# Side-chain swaps in a minibinder against an IrrE N-terminal-like domain

The site on this IrrE N-terminal-like domain-containing protein poses a mixed chemical problem. Nonpolar side chains on a helix and neighbouring strands lie among acidic residues and polar backbone groups, so a binder must cover the former without leaving the latter short of partners.

Target sequence: MNDLLEYLMNYALEAGIGVIYDATLPSNAPSVSYAKSRIIIFNGNWARRFESPFILAHEIGHIVLQHRCSSLAAPTIKIKMEHEADVFATKIIWNYSTLIGVEYDNVCSFMQAFEIPNRMFETVRKLMRAC

Starting binder, 86 residues: DEELEEALEDLEELIEEYREGKKEYLEKLKKAKSKEEKKELLEAWFKFLFIMAIKMKKIQQKFKKLIKGDKKLRRKFLEKFYKITQ

Backbone model:
Amino acid sequence: MNDLLEYLMNYALEAGIGVIYDATLPSNAPSVSYAKSRIIIFNGNWARRFESPFILAHEIGHIVLQHRCSSLAAPTIKIKMEHEADVFATKIIWNYSTLIGVEYDNVCSFMQAFEIPNRMFETVRKLMRAC
Amino acid sequence: DEELEEALEDLEELIEEYREGKKEYLEKLKKAKSKEEKKELLEAWFKFLFIMAIKMKKIQQKFKKLIKGDKKLRRKFLEKFYKITQ
């Protein structure tokens, strides 16, 4: 098990979040979070798995932030929730890096080390400046 | 400790339930002839996984109380589950 992935599974356990890691799902099936029930069905067979820890952190974010979105919700609300979950995932991985005592001098080295999606560049830049 | 052993037994039982459900799902998937049958099987599989996740959450809550930050015990718990569901 990847060390970051193990950290995130422990985070979920401490937060009272149930996670099922299933590798029998189709490689194109998305991982799913149920914020009310506080459970995650995580697709261990995702085709582009180089972002796997970030995706788990993103799903945890939906639960912690209590994101509940009906089919009647405006598209802008859904986009906002997805961004908030992305920010949560970036922050939790940043916190992990500080807990293991690793320092990064620039944004790109951090993002490459933890496979953070390129869309999070500004979020990482702000996190590094505040620290 | 008897409570810890009970929680580990609960985990073993859940893993066996998952394995049996997985076996049944995969057998039905092999026999499915249409895209609609495969879709229905996948939907049923998601419902099964939802139930498994609820049960796992209950077991995790027991372990959280019992191991109280023991990193080695926690790692063994997560590895046991992770190993099986791969």
């Amino acid at each position: 098990m990847n060390d970051l992935l193990e950290y995130l599974m422990n985070y979920a356990l401490e937060a009272g979040i149930g996670v099922i890691y299933d590798a029998t799902l189709p490689s194109n099936a998305p991982s799913v979070s149920y914020a009310k029930s506080r459970i995650i069905i995580f697709n261990g067979n995702w085709a582009r798995r180089f972002e796997s820890p970030f995706i788990l952190a993103h799903e945890i974010g939906h639960i912690v932030l209590q994101h509940r979105c009906s089919s009647l919700a405006a598209p802008t609300i859904k986009i906002k929730m997805e961004h908030e979950a992305d920010v949560f995932a970036t922050k939790i991985i940043w916190n992990y890096s500080t807990l293991i005592g690793v320092e990064y001098d620039n944004v790109c080295s951090f993002m490459q080390a933890f496979e953070i999606p390129n869309r999070m560049f500004e979020t990482v830049r702000k996190l590094m400046r505040a620290c | 400790d008897e409570e810890l052993e009970e929680a580990l037994e609960d985990l073993e039982e859940l893993i066996e339930e998952y394995r049996e459900g997985k076996k049944e799902y995969l057998e039905k998937l092999k026999k499915a002839k249409s895209k609609e049958e495969k879709k229905e099987l996948l939907e049923a599989w998601f419902k099964f996984l939802f139930i498994m996740a609820i049960k796992m959450k209950k077991i995790q809550q027991k372990f959280k109380k019992l191991i109280k930050g023991d990193k080695k015990l926690r790692r063994k718990f997560l590895e046991k589950f992770y190993k099986i569901t791969q």

The binder's second helix crosses the target's strands at Ile20, Ile39 and Ile41, while its third lies along the target helix bearing Met9 and Leu13. All structures and outcomes here are computed, and none has been checked by experiment.

Each step modifies the working design, the best so far, and is compared with it. Swapped residues always belong to the binder, and the residues they contact belong to the target.

## Step 1: Q60K and Q86N

Gln60 rests on Leu13 and hydrogen-bonds to the Ile17 backbone, while Gln86 only grazes Tyr21 and Ala23. The predicted effect of the pair is to weaken binding greatly, and it is dropped. No reliable pose emerges. Lysine may be unable to reproduce the amide's backbone bonding, though neither swap is tested alone.

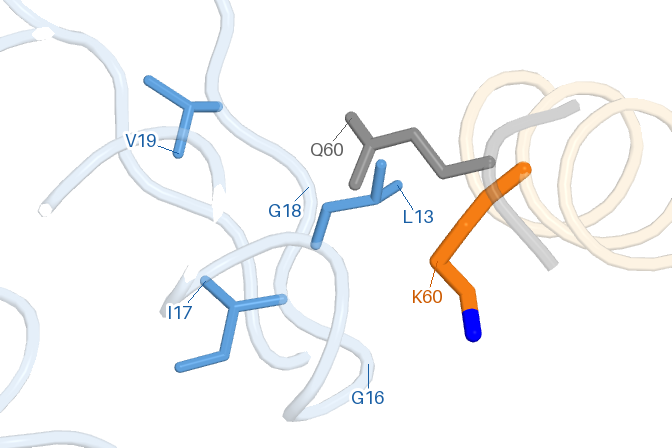
Q60K near target Leu13, Ile17 and Val19, with the old side chain gray, the new one orange and target residues blue. Dashes in these pictures mark polar contacts in a single prediction; the text goes by what most predictions agree on, which may be fewer bonds.

## Step 2: R74N

Arg74 hydrogen-bonds to Asn10 and forms a salt bridge with Glu14. R74N is classed as roughly neutral for predicted affinity, so arginine stays. Asparagine keeps the Asn10 bond without the salt bridge, suggesting that the charge is dispensable.

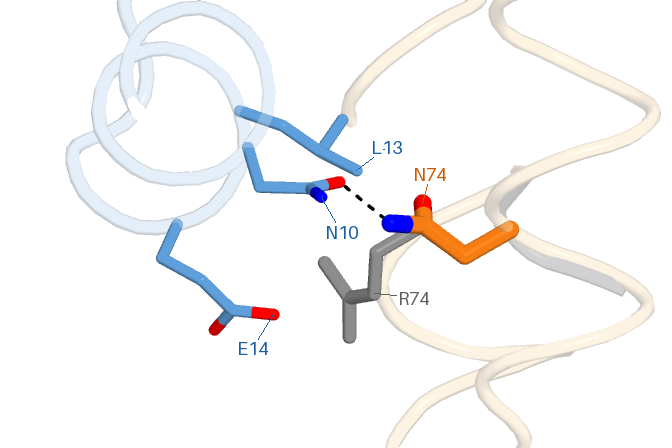
R74N near target Asn10, Leu13 and Glu14.

## Step 3: A53L

Ala53 sits against Ile20 and Ile39. A53L leaves a much weaker binder in the prediction and is discarded. The complex has no dependable pose, probably because leucine needs more room than the two isoleucines allow at this helix spacing.

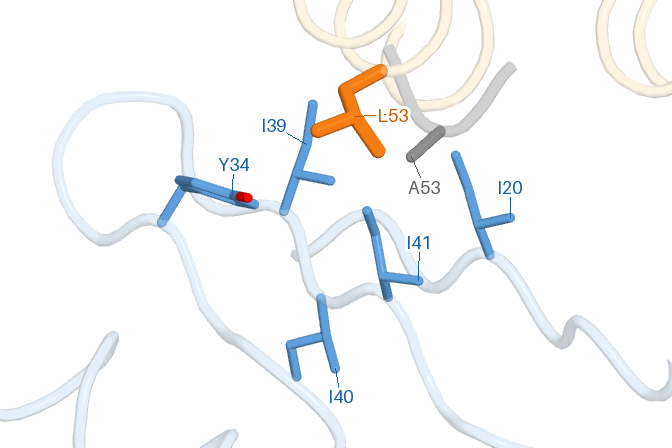
A53L near target Ile20, Ile39 and Ile41.

## Step 4: F77Q and F81D

Phe77 covers Leu13, and Phe81 covers Ile20. Against the working design, the pair likely loses heavily on predicted binding and is not kept. The binder cannot be placed with confidence. Setting an amide and a charge against nonpolar surface plausibly costs hydrophobic burial, but their shares are unknown.

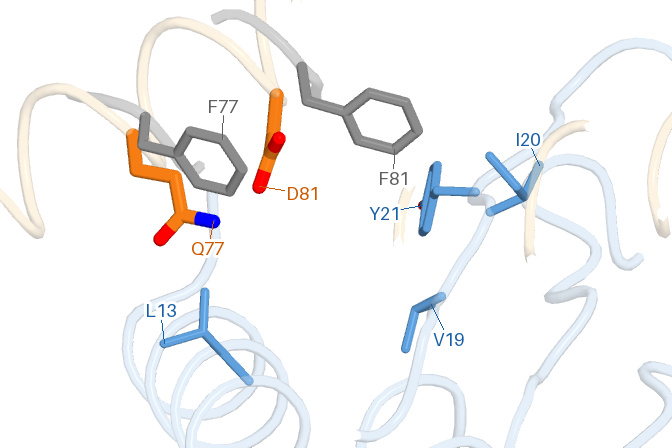
F81D and F77Q near target Leu13, Val19 and Ile20, with the variant laid onto the earlier design's pose.

## Step 5: I54V and K57L

Ile54 brushes Ser37 and Ile39; Lys57 lies over Gly16 and Gly18 and hydrogen-bonds to the Ser37 backbone. The variant is modelled as about as tight a binder as the working design, which stands. Val54 still skims Ile39, and Leu57 covers Gly16, Ile17 and Gly18. Nonpolar packing may offset the missing hydrogen bond.

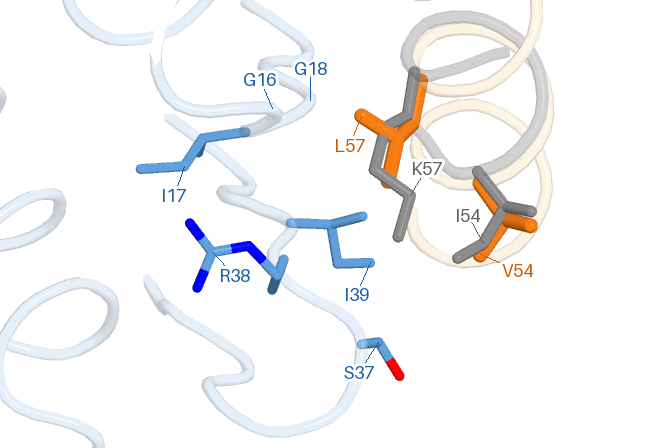
K57L and I54V near target Gly16, Ile17, Gly18, Ser37 and Ile39.

## Step 6: A53L and K57I

These swaps replace Ala53, against Ile20 and Ile39, and Lys57, over the two glycines. Together they are predicted to weaken binding sharply and are set aside. No credible pose is found. A53L does this alone, so little can be inferred about Ile57.

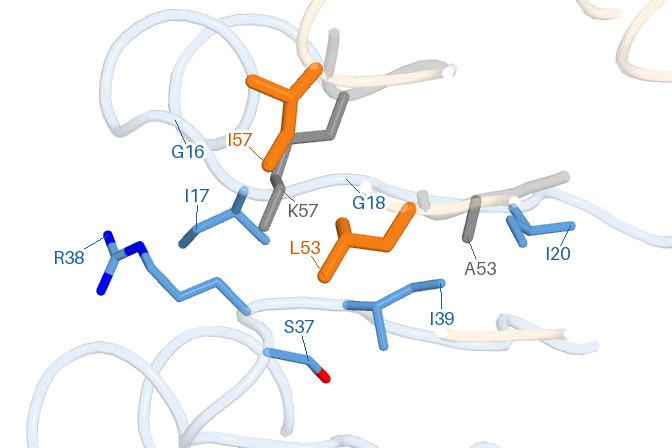
A53L and K57I near target Gly16, Gly18, Ile20 and Ile39.

## Step 7: I84F

Ile84, in the third helix, has no consistent target contact. I84F is classed as affinity-enhancing in the prediction and joins the working design. The new ring only grazes Ile20, too little to explain the gain.

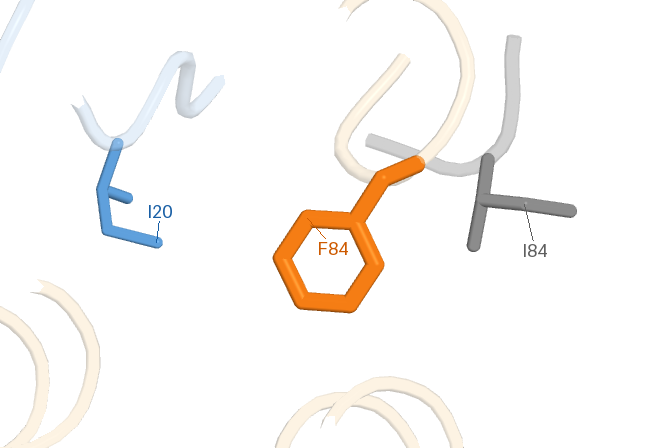
I84F near target Ile20.

## Step 8: K22E and A53P

Lys22, in the first helix, leans on Thr24, and Ala53 meets Ile20 and Ile39. The pair leaves a far weaker predicted binder and is rejected. No trustworthy pose results. Proline could distort the central helix, and glutamate could be repelled by target Asp22; the two effects are not separated.

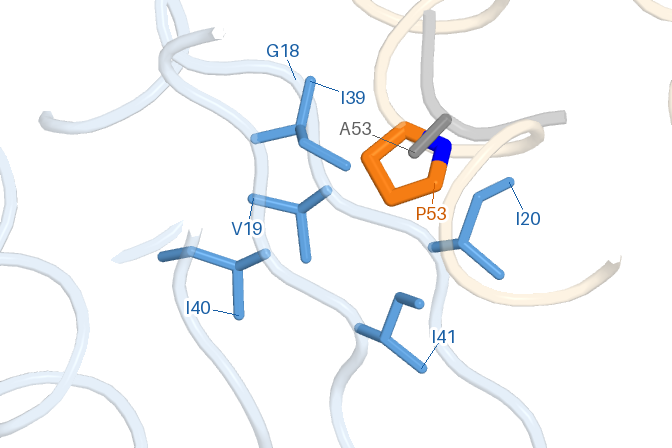
A53P near target Ile20 and Ile39, with the variant laid onto the earlier design's pose.

## Step 9: M52L and F81I

Met52 touches Ile20, and Phe81 now lies against Met9 and Val19. Against the working design, the pair likely wins on predicted binding, and both swaps are carried forward. Leu52 keeps Ile20, while Ile81 retains only Met9. Binder Gln60 regains its bond to the Ile17 backbone, although binder Leu49 leaves Leu25 and binder Tyr82 loses a hydrogen bond to Tyr21. Compact aliphatic groups may seat the helices better, but neither swap can be credited individually.

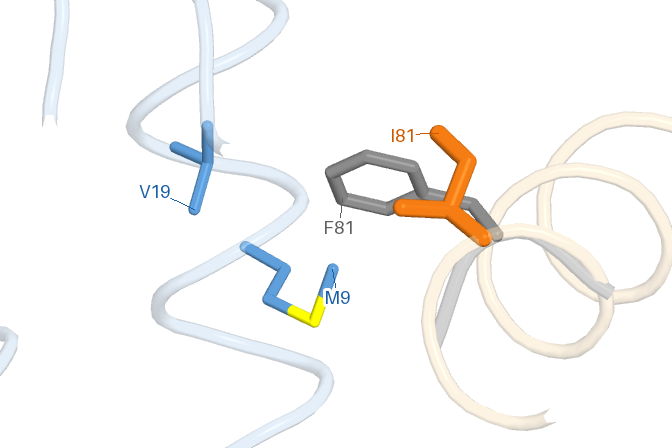
F81I near target Met9 and Val19.

## Step 10: L49V and A53Y

Leu49 contacts Asp22 and Ile41, one turn from Ala53 on Ile20 and Ile39. This variant is computed to be a looser binder than the working design and is dropped. The pose shifts: Val49 meets Tyr34 and Ile39, and Tyr53 meets Ser37, Arg38 and Ile39. Binder Lys22 gains a salt bridge to Asp22, but binder Trp45 loses its bond there and binder Leu42 leaves Pro26. The bulky ring seems to fit only with the binder displaced, though L49V may contribute.

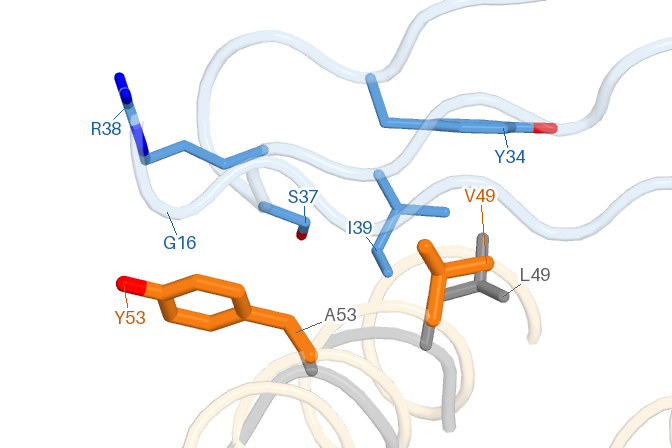
A53Y and L49V near target Tyr34, Ser37, Arg38 and Ile39, with the old binder laid onto the new pose.

## Step 11: L49I and K64R

Leu49 touches Asp22 and Ile41; Lys64 lies against Leu13 and Glu14 and bonds to the Glu14 backbone. The swaps are predicted to leave binding about as it is and are not adopted. Both new residues keep these contacts, and Arg64 adds a salt bridge to Glu14. Contacts around Thr24 reshuffle and binder Leu52 leaves Ile20, so gains and losses may cancel.

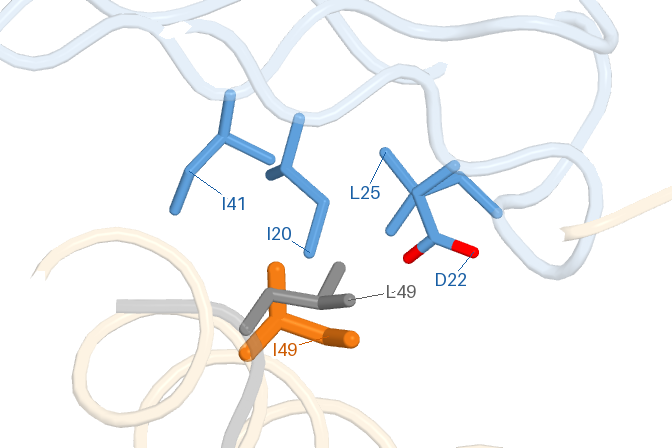
L49I near target Asp22 and Ile41.

## Step 12: R74Y

Arg74 now touches Leu13 as well as bonding to Asn10 and Glu14. R74Y is classed as reducing predicted affinity, and arginine remains. Tyrosine rests on Asn10 and Leu13 with neither polar bond, and binder Lys57 leaves Ile39. Since asparagine is tolerated without the salt bridge, the lost Asn10 bond or the ring's bulk is the likelier cause.

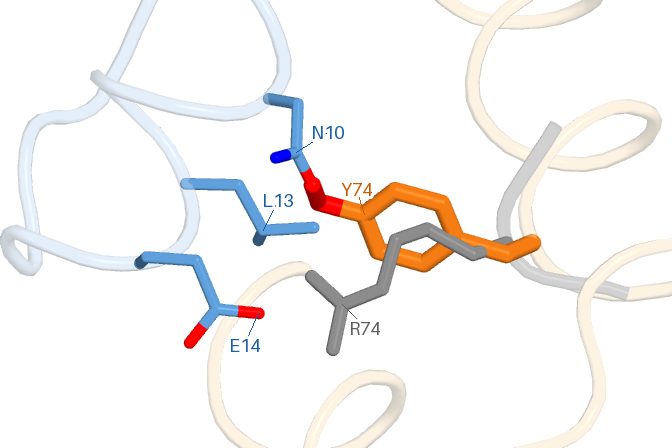
R74Y near target Asn10, Leu13 and Glu14.

## Step 13: K57P and R74F

Lys57 spans Gly16, Gly18, Arg38 and Ile39 and bonds to the Ser37 backbone; Arg74 engages Asn10, Leu13 and Glu14. The pair leaves a much weaker binder by prediction and is discarded. The pose is unresolved. Proline may disrupt the second helix, while phenylalanine cannot hydrogen-bond to Asn10.

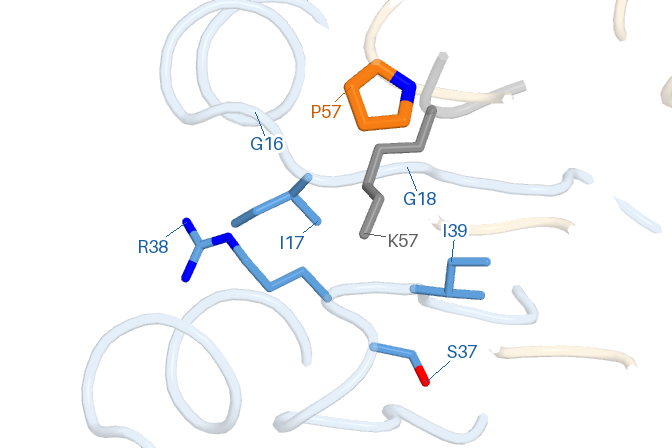
K57P near target Gly16, Gly18, Ser37, Arg38 and Ile39.

## Step 14: K57E and Y82H

Lys57 reaches from the glycines to the Ser37–Ile39 stretch, and Tyr82 covers Met1, Leu5 and Tyr21. Against the working design, the pair likely loses by a wide margin in predicted binding and is not kept. Glu57 touches only Gly18, and His82 trades Leu5 for Met9. Binder Gln60 also loses a bond to the Val19 backbone. A carboxylate probably suits this backbone-lined patch poorly, though the smaller, more polar histidine may share the cost.

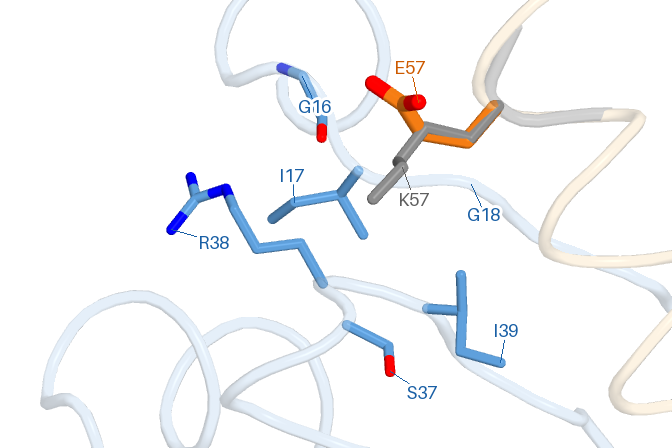
K57E near target Gly16, Gly18, Ser37, Arg38 and Ile39.

## Step 15: F46M and T85A

Phe46 rests on Leu25 and Ile41, while Thr85, in the tail, touches Tyr21 and bonds to its backbone. The variant is modelled as a tighter binder and becomes the working design. Met46 keeps Ile41, Ala85 forms a backbone-to-backbone hydrogen bond with Ala23, and binder Leu78 gains Leu13. A flexible methionine or a repositioned tail could each explain the gain.

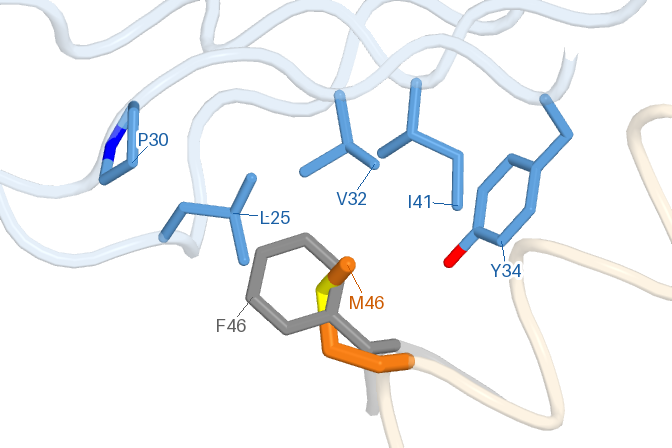
F46M near target Leu25 and Ile41.

## Step 16: W45Y and Y82F

Trp45 both packs against and hydrogen-bonds to Asp22 and Thr24; Tyr82 covers Met1, Leu5 and Tyr21. The predicted effect is to weaken binding greatly, so neither swap is retained. Tyr45 keeps both bonds but packs against Leu25 in place of Thr24, and Phe82 keeps its partners. Binder Ala85 loses its Ala23 bond, yet such modest changes do not readily explain so large a loss.

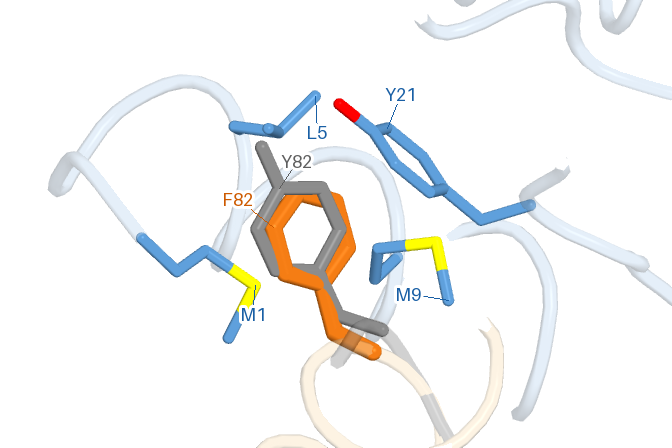
Y82F near target Met1, Leu5 and Tyr21.

## The resulting design

The best design, from step 15, carries F46M, M52L, F81I, I84F and T85A. It has a confidently modelled interface and is predicted to bind far better than the start.

Final sequence: DEELEEALEDLEELIEEYREGKKEYLEKLKKAKSKEEKKELLEAWMKFLFILAIKMKKIQQKFKKLIKGDKKLRRKFLEKIYKFAQ

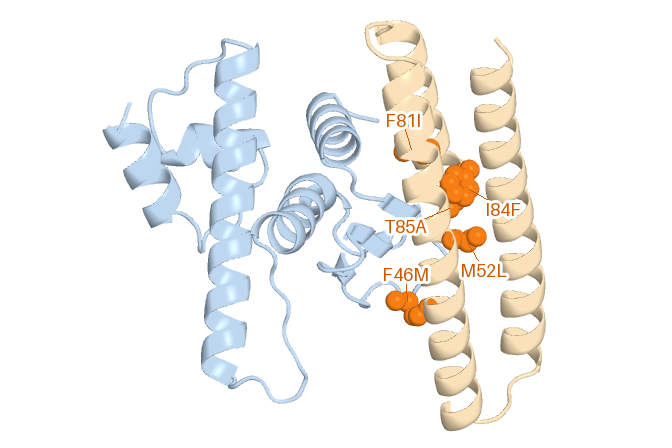
The final complex, with the target pale blue, the binder pale orange and side chains that differ from the start as orange spheres.

## What this target wants

The predictions favor a nonpolar centre, with small binder Ala53 against target Ile20 and Ile39, surrounded by binder Met46, Leu49, Phe50, Leu52 and Met56. Binder Leu78 and Ile81 cover target Met9, and binder Phe84 helps for reasons the contacts leave unclear.

Around this centre, the favored design has binder Trp45 bonding to target Asp22 and Thr24, Gln60 and Ala85 bonding to target backbone, and Tyr82 covering target Met1, Leu5 and Tyr21. Binder position 74 appears to suit a polar partner for target Asn10, and position 57 accepts lysine or leucine. Salt bridges to target Glu14 show no clear benefit.

The predictions disfavor bulk at binder position 53 and an aromatic ring at 74. On the less certain evidence of paired swaps, they also argue against proline in the second helix, glutamate at 57, polar residues at 77 and 81, and replacing Trp45, Gln60 or Tyr82.